Nanobody variants against a Methylobacterium DUF6894 protein

A tyrosine sat in an acidic loop at one side of the binding site on this DUF6894 domain-containing protein from Methylobacterium. Beside it lay strand residues and a helix bearing both charged and hydrophobic side chains. All structures and binding changes here came from computer modelling, and none was measured.

Target: MRLMARYFFDVHDSQVTTLDEYGAECADRAAVADEALRVLCEIAGDWPQRHLHHGLRVTVRDGSGHIVHAASIQLSAQWLDEDRPATTPSTRTSGIAA

Starting nanobody, numbered sequentially along the chain: QVQLVESGGGLVQAGGSLRLSCAASERTDSIKGMGWFRQAPGKEREFVAAILPRFGITDYADSVKGRFTISRDNNKNTISLQMNSLKPEDTAVYYCAAKLTYSLSSSESAYDHWGQGTQVTVSS

A model of the two together, with the target as the first chain:
């Protein structure tokens, strides 16, 4: 039988930190990592505009209160056609870098 | 398999308060979002409030902000809706709902489990 341990997944966004008072039972480190990513992705996906250009981070505490894992997500988005230079045809063909 | 049981409904005069409770039949880590919806006679069911019980993160319909507070119980499987400054327009059957993702959705189609409802009647 696998031995489960309880871990606490605290959520940090740019405006608030909320402590995980429930925790989750995890059998191993892979389960801890998977839960951290699931918390991040589901919360970010629920309200993407709140997290656009800001980080969302999870820190994981074990039963002794030690931080043992962390994960983060950052969303960014931009329109790519607003600063396009006028098309003289040779501009990009004459440049070697960027 | 998850059953939700509402309690605390009743008759109250306008300006009064009620506290609704919703208990899940099992404590389970799979319930990640919970919320309250309401349905007045002849109307569609509408969103009232939602919470991520694990994190205490909440959201409210505009019509109830400042008057209603959704909260989690210290002992996990119960959420509550404190309803203050009640108006006759708040008269409805109030339903507790639960879902398996961390989401504060205001859409009833996002919720997987529903209670049977509790009647709240606000008299003028």
């Amino acid at each position: 039988m696998r031995l489960m341990a309880r871990y606490f997944f605290d959520v940090h966004d740019s405006q608030v930190t909320t402590l995980d008072e429930y925790g989750a039972e995890c059998a191993d480190r892979a389960a801890v990592a998977d839960e951290a990513l699931r918390v991040l992705c589901e919360i970010a996906g629920d309200w993407p505009q709140r997290h656009l250009h800001h980080g969302l981070r999870v820190t994981v505490r074990d039963g002794s209160g030690h931080i043992v894992h962390a994960a983060s997500i950052q969303l960014s988005a931009q329109w790519l056609d607003e600063d396009r230079p006028a098309t003289t045809p040779s501009t990009r063909t004459s440049g070697i870098a960027a | 398999q998850v059953q939700l049981v509402e309690s605390g409904g009743g008759l109250v005069q306008a300006g009064g308060s009620l506290r609704l409770s919703c208990a899940a039949s099992e404590r389970t880590d799979s319930i990640k979002g919970m919320g309250w919806f309401r349905q007045a006679p002849g109307k569609e069911r509408e969103f009232v409030a939602a919470i991520l019980p694990r994190f205490g993160i909440t959201d409210y319909a505009d019509s109830v902000k400042g008057r209603f507070t959704i909260s989690r119980d210290n002992n996990k499987n119960t959420i509550s809706l404190q309803m203050n400054s009640l108006k006759p327009e708040d008269t409805a059957v109030y339903y507790c709902a639960a879902k398996l993702t961390y989401s504060l959705s205001s859409s009833e189609s996002a919720y997987d489990h529903w209670g049977q409802g509790t009647q709240v009647t606000v008299s003028s």

The nanobody's second binding loop, CDR2, met the target's loop, strands and helix, while CDR3 followed the helix and CDR1 lay nearby. Each variant was built on the current lead, initially this starting design, and compared with it. Changed residues always belong to the nanobody.

Following the introduction of arginine in place of Lys32, alanine in place of Arg54 and leucine in place of Tyr102, predicted binding was sharply reduced. Arg54 in CDR2 had formed salt bridges with target Asp20 and Glu35, which alanine cannot make. That loss was a plausible cause, but the variant had no reliable pose and the changes could not be separated.

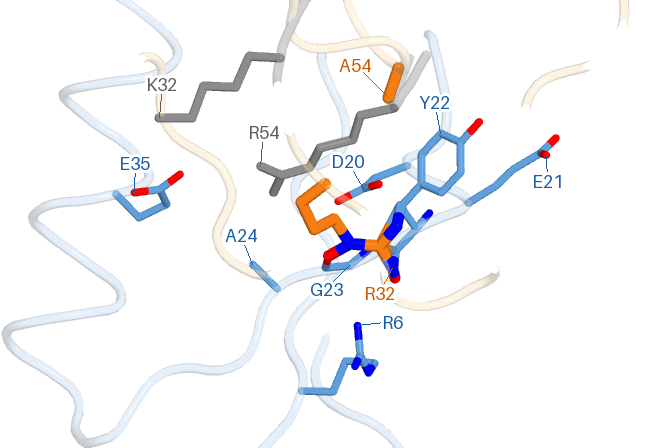
Ala54 and Arg32 near target Asp20, Tyr22 and Glu35, with old side chains gray, new ones orange and target residues blue. These views use one predicted model apiece and draw its polar contacts as dashes; the discussion ignores those that don't recur across predictions.

Leucine in place of Pro53, glycine in place of Leu104 and threonine in place of Ser107 were predicted to be unfavorable. The backbone of Leu104 in CDR3 had hydrogen-bonded to target Asp46. Glycine retains that backbone but may have loosened the loop, although the model placed this variant too uncertainly to tell.

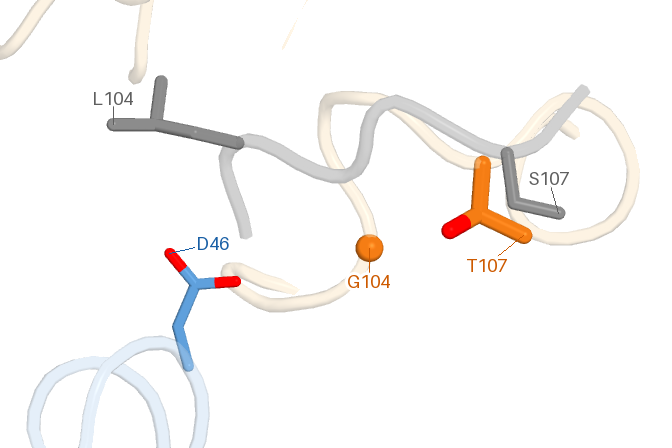
Gly104 and Thr107 with target Asp46, overlaid on the earlier pose.

The complex bearing isoleucine in place of Arg27, serine in place of Asp29 and phenylalanine in place of Leu52 was likely looser than the current lead's. Of the original residues, only Leu52 had a steady contact, against target Ile43. A ring may have crowded that spot, though no dependable pose emerged.

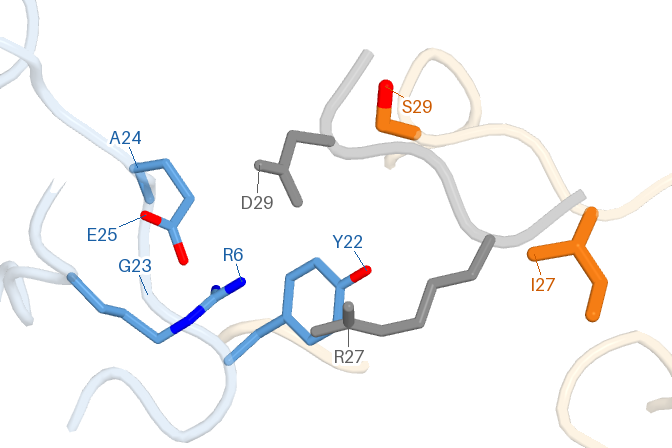
Ile27 and Ser29 near target Arg6, Tyr22 and Glu25.

With tryptophan in place of both Lys32 and Arg54, and aspartate in place of Ser103, the modelled complex seemed much more loosely bound. Its geometry was unresolved. Position 54 lost its positive charge, and an acid replaced the serine that had hydrogen-bonded to target Asp46, inviting repulsion.

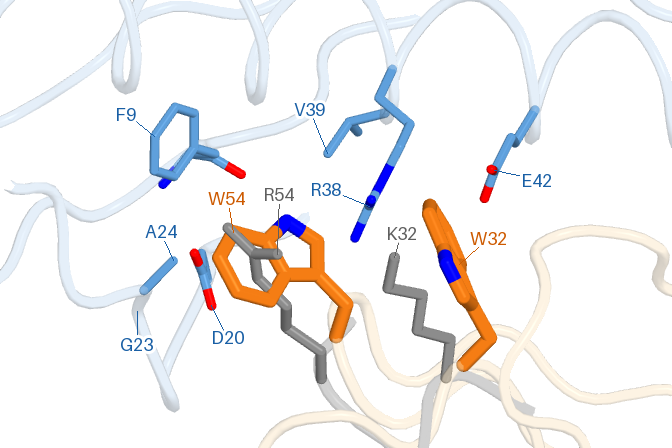
Trp54 and Trp32 near target Asp20, Arg38 and Glu42, overlaid on the earlier pose.

After leucine was put in place of both Asp29 and Arg54, predicted binding was reduced and the pose became uncertain. Asp29 had lacked a steady partner, so suspicion fell on position 54. Leucine might mimic arginine's packing against target Tyr22 but cannot pair with the neighboring acids.

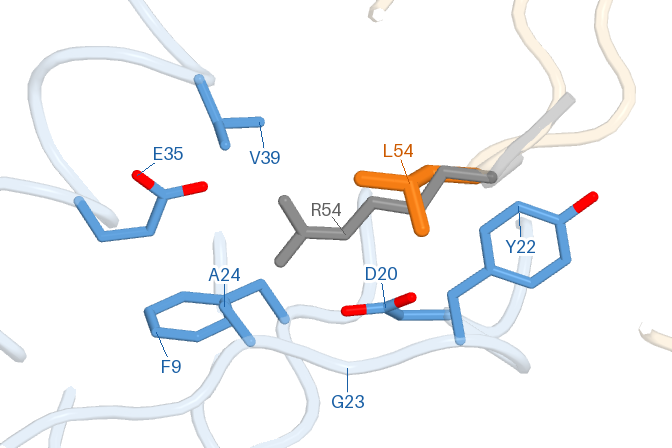
Leu54 near target Asp20, Tyr22 and Glu35, overlaid on the earlier pose.

Valine in place of Tyr102, glutamate in place of Ser103 and glycine in place of Ser105 made an unfavorable set in the model, with no clear placement. Tyr102 had rested on target Val39 and Glu42, perhaps beyond valine's reach, and glutamate again brought negative charge toward target Asp46.

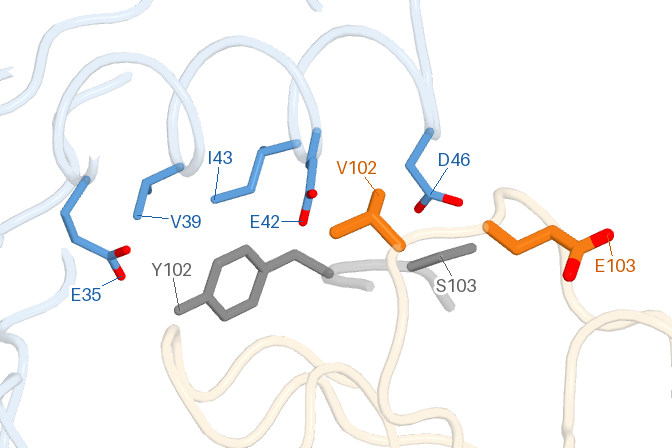
Val102 and Glu103 near target Val39, Glu42 and Asp46, overlaid on the earlier pose.

The nanobody with glycine in place of Phe55 and leucine in place of Ile57 likely formed a looser complex. Phe55 had nestled among target Val11, Asp20, Val39 and Ile43, while Ile57 lay against target Thr18. No new contacts could be established, but removing the ring probably left a largely hydrophobic patch uncovered.

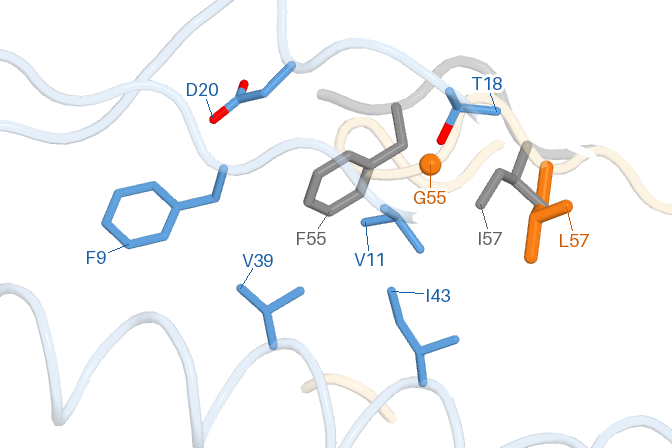
Gly55 and Leu57 near target Val11, Thr18 and Ile43, overlaid on the earlier pose.

With serine alone in place of Pro53, the predicted complex seemed more loosely bound and lacked a settled pose. Proline had only grazed target Tyr22, so contacts explained little. Its rigid ring may have shaped CDR2 to present Arg54 and Phe55.

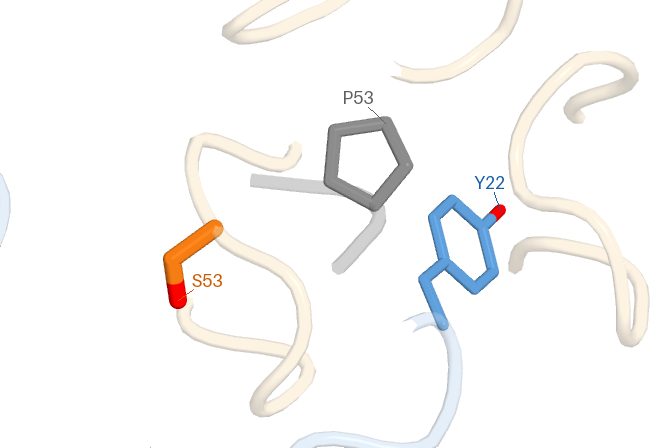
Ser53 beside target Tyr22, overlaid on the earlier pose.

Following the introduction of isoleucine in place of Arg54 and tyrosine in place of Thr101, computed binding fell steeply. Thr101 had only brushed target Glu42, and without a trustworthy pose the tyrosine's role was unknown. Losing the salt bridges to target Asp20 and Glu35 was again a likely contributor.

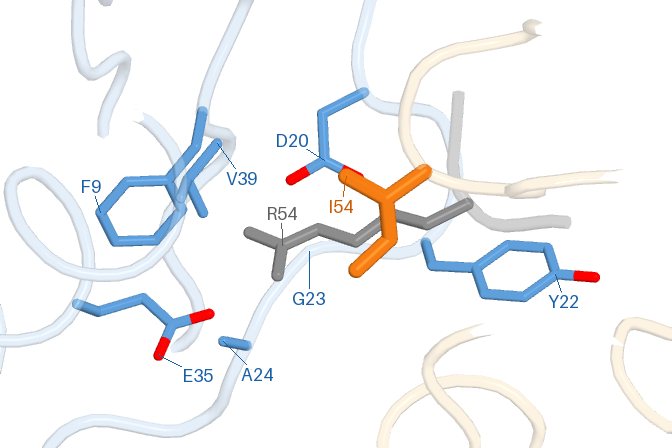
Ile54 near target Asp20, Tyr22 and Glu35, overlaid on the earlier pose.

Leucine in place of Arg27, valine in place of Phe55 and threonine in place of Ser103 were computed to be unfavorable. Threonine kept a hydroxyl for target Asp46, whereas valine could hardly span the surface that Phe55 had covered. The model could not position the variant firmly enough to confirm this.

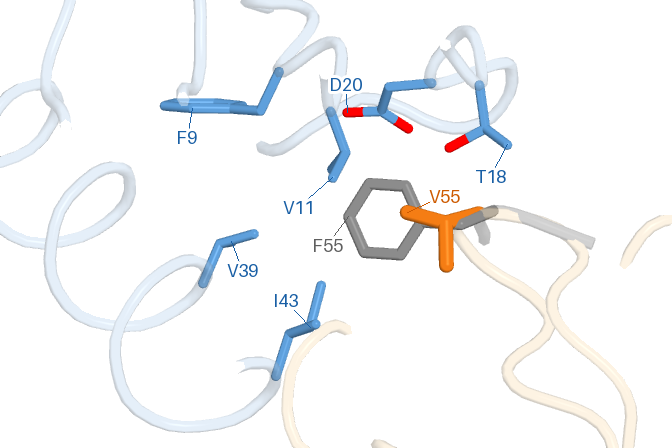
Val55 near target Val11, Val39 and Ile43, overlaid on the earlier pose.

The complex bearing aspartate in place of Lys32, valine in place of Pro53 and isoleucine in place of Phe55 was likely far looser, and its arrangement was unclear. Lys32 had sat near the like charge of target Arg38. Aspartate might ease that repulsion, but it approached an otherwise acidic helix, and CDR2 lost both its proline and its aromatic ring.

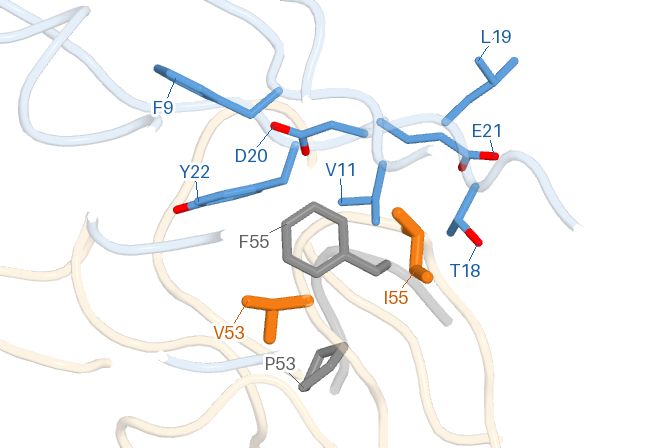
Ile55 and Val53 near target Val11, Asp20 and Tyr22.

With isoleucine in place of Thr101, the modelled complex seemed more tightly bound. Where threonine had only skimmed target Glu42, isoleucine settled against it. The carbon stem of a glutamate offers packing surface, which the larger hydrophobic side chain probably exploited. This variant became the current lead.

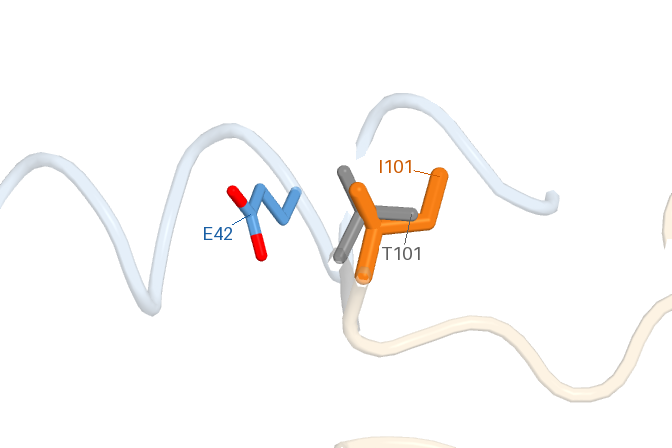
Ile101 beside target Glu42.

After tyrosine was put in place of Arg27, predicted binding was essentially unaltered. Neither side chain held a steady contact from this CDR1 position. Elsewhere, nanobody Lys32 gained packing against target Arg38 and framework Lys76 a backbone hydrogen bond to target Tyr22, without evident benefit. The change was not kept.

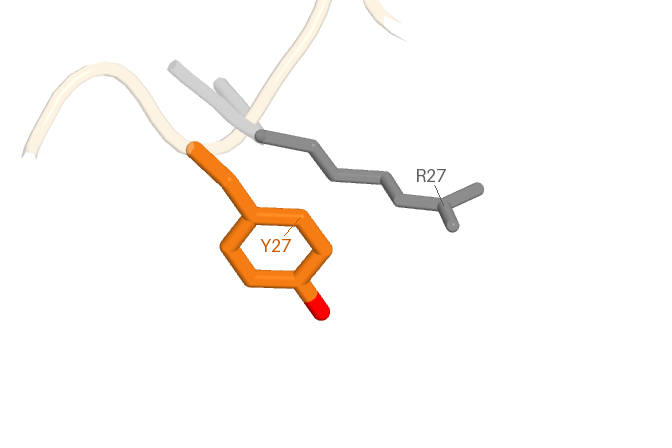
Tyr27, with no target residue close enough to be drawn.

Tyrosine in place of Arg27 together with leucine in place of Tyr102 had no appreciable predicted effect. Tyr27 again found no partner. Leucine preserved the packing against target Val39 and Glu42 and the backbone hydrogen bond to the latter, suggesting that a ring was dispensable here. The current lead stayed.

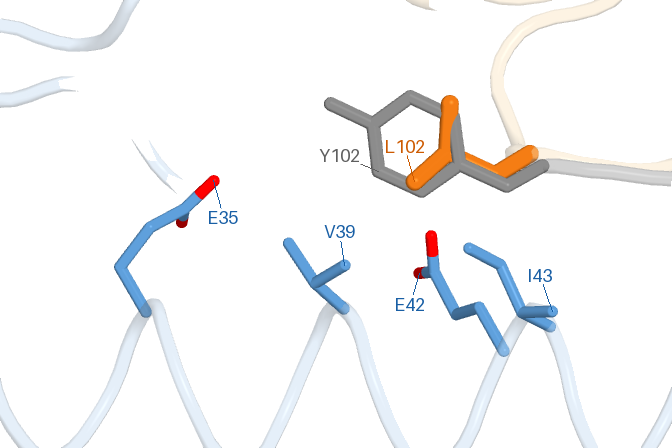
Leu102 near target Val39, Glu42 and Ile43.

The complex bearing aspartate in place of Lys32, tyrosine in place of Phe55 and lysine in place of Leu100 was likely much looser than the current lead's. No credible pose resulted. Lys32 had lightly touched target Arg38 and Glu42, and an aspartate could have repelled that glutamate. Leu100 had no steady contact, leaving the effect of its replacement unexplained.

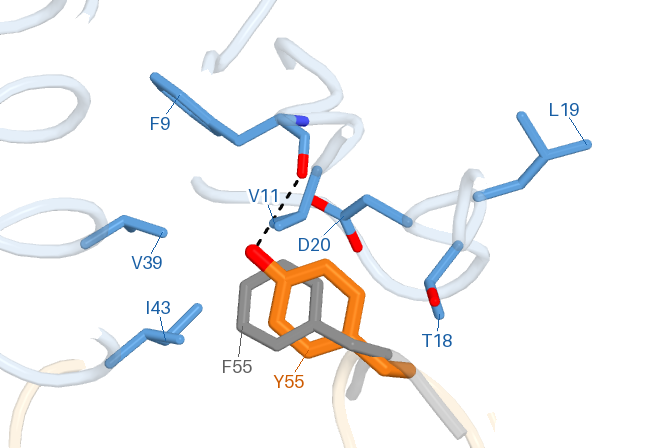
Tyr55 near target Phe9, Val11 and Asp20.

With only tyrosine in place of Phe55, the modelled complex seemed just as tightly bound. Tyrosine hydrogen-bonded to the backbone of target Phe9 and added packing against target Thr18, but left target Val39 and Ile43. Nanobody Tyr102 gained a hydrogen bond to target Glu35, while framework Arg72 lost packing against target Glu21. These trades apparently cancelled, and the current lead stayed.

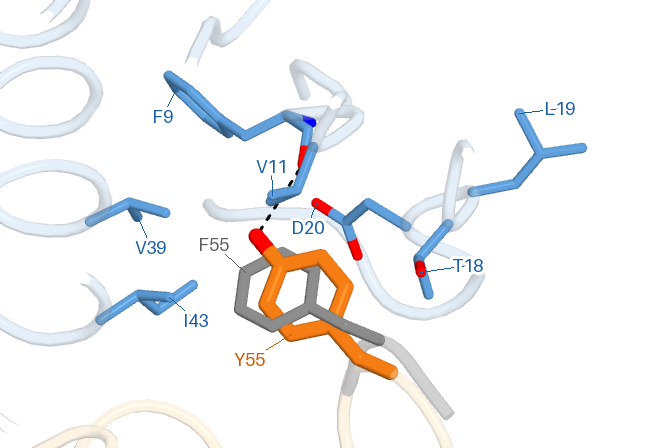
Tyr55 near target Phe9, Val11 and Thr18.

Following the introduction of phenylalanine in place of Leu52 and proline in place of Ser103, predicted binding was greatly reduced, with no convincing pose. Leu52 now made only glancing contact with target Ile43, whereas Ser103 both touched and hydrogen-bonded to target Asp46. Proline cannot donate that bond and may also have bent CDR3.

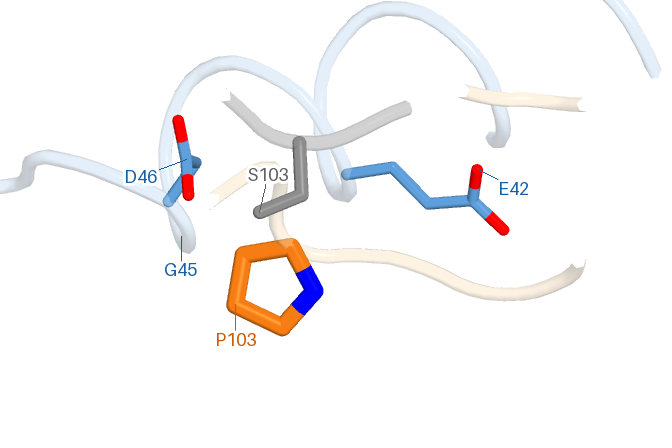
Pro103 near target Glu42, Gly45 and Asp46, overlaid on the earlier pose.

Tyrosine in place of Phe55 combined with leucine in place of Tyr102 was predicted to be favorable. Tyr55 again bonded to the backbone of target Phe9 and lay against target Val11, Thr18 and Asp20, now reaching Leu19 too. Leu102 covered target Val39 and Ile43 while keeping its backbone bond to Glu42, and nanobody Lys32 gained a salt bridge with that glutamate. Each change had appeared in a neutral variant, so the pair seemed complementary, with leucine covering the helix surface that position 55 vacated. Both joined Ile101 in the current lead.

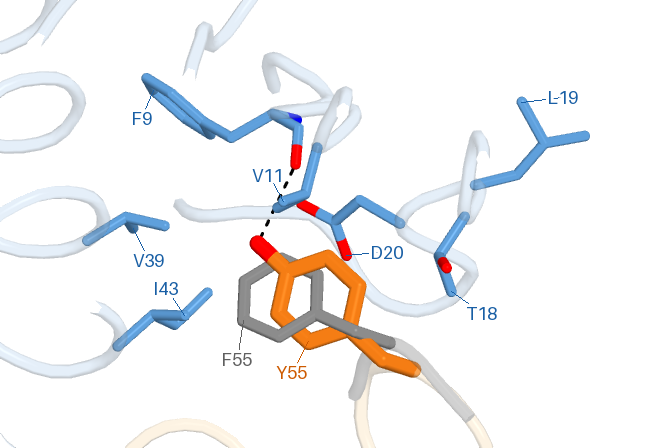
Tyr55 near target Phe9, Thr18 and Leu19.

The complex bearing tyrosine in place of Arg27, arginine in place of Lys32 and glycine in place of Ser106 was likely far tighter than the current lead's. Tyr27 now leaned on target Tyr22. Arg32 kept the salt bridge to target Glu42, added another to Glu35 and lay against Arg38 despite their like charges. The unchanged nanobody Asp29 gained a salt bridge with target Arg6, packing against Ala24 and a hydrogen bond to the backbone of Glu25. Position 106 made no steady contact before or after. Closer engagement of CDR1 probably explained the gain, though no single change could be credited. All were kept.

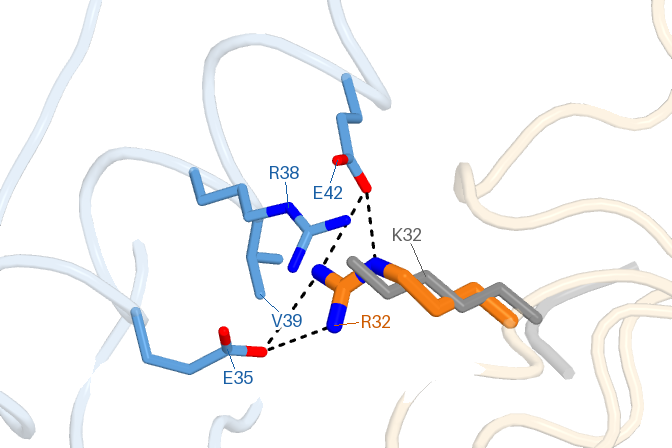
Arg32 near target Glu35, Arg38 and Glu42.

This variant was the best overall, with a confidently modelled interface and much stronger predicted binding than the start. It carried Tyr27, Arg32, Tyr55, Ile101, Leu102 and Gly106.

Final nanobody: QVQLVESGGGLVQAGGSLRLSCAASEYTDSIRGMGWFRQAPGKEREFVAAILPRYGITDYADSVKGRFTISRDNNKNTISLQMNSLKPEDTAVYYCAAKLILSLSGSESAYDHWGQGTQVTVSS

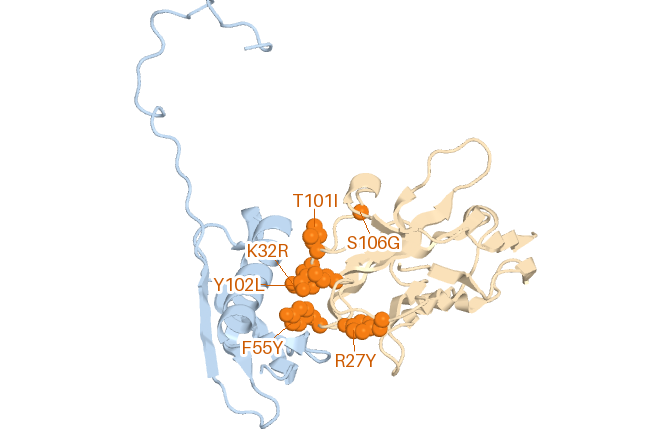
The whole final complex, with the target pale blue, the nanobody pale orange and side chains that differ from the start as orange spheres.

For this target, the predictions favored positive charges facing its acids: nanobody Arg54 at Asp20 and Glu35, Arg32 at Glu35 and Glu42, and framework Arg72 at Glu21. Target Tyr22 served as a shared packing surface for nanobody Tyr27, Pro53, Arg54, Arg72 and Lys76, while nanobody Asp29 paired with target Arg6. Position 55 suited an aromatic ring, with tyrosine preferred when accompanied by Leu102. Along the target helix, the predictions favored hydrophobic side chains at nanobody positions 101 and 102, serine at 103, and backbone hydrogen bonds from nanobody Leu100, Leu102 and Leu104 to target Arg38, Glu42 and Asp46, respectively.

The predictions disfavored replacing nanobody Pro53. They also went against every variant that removed Arg54, lost the ring at 55, placed phenylalanine at 52, put an acid at 32 or replaced Ser103, although those changes always came with others and their individual costs remained uncertain.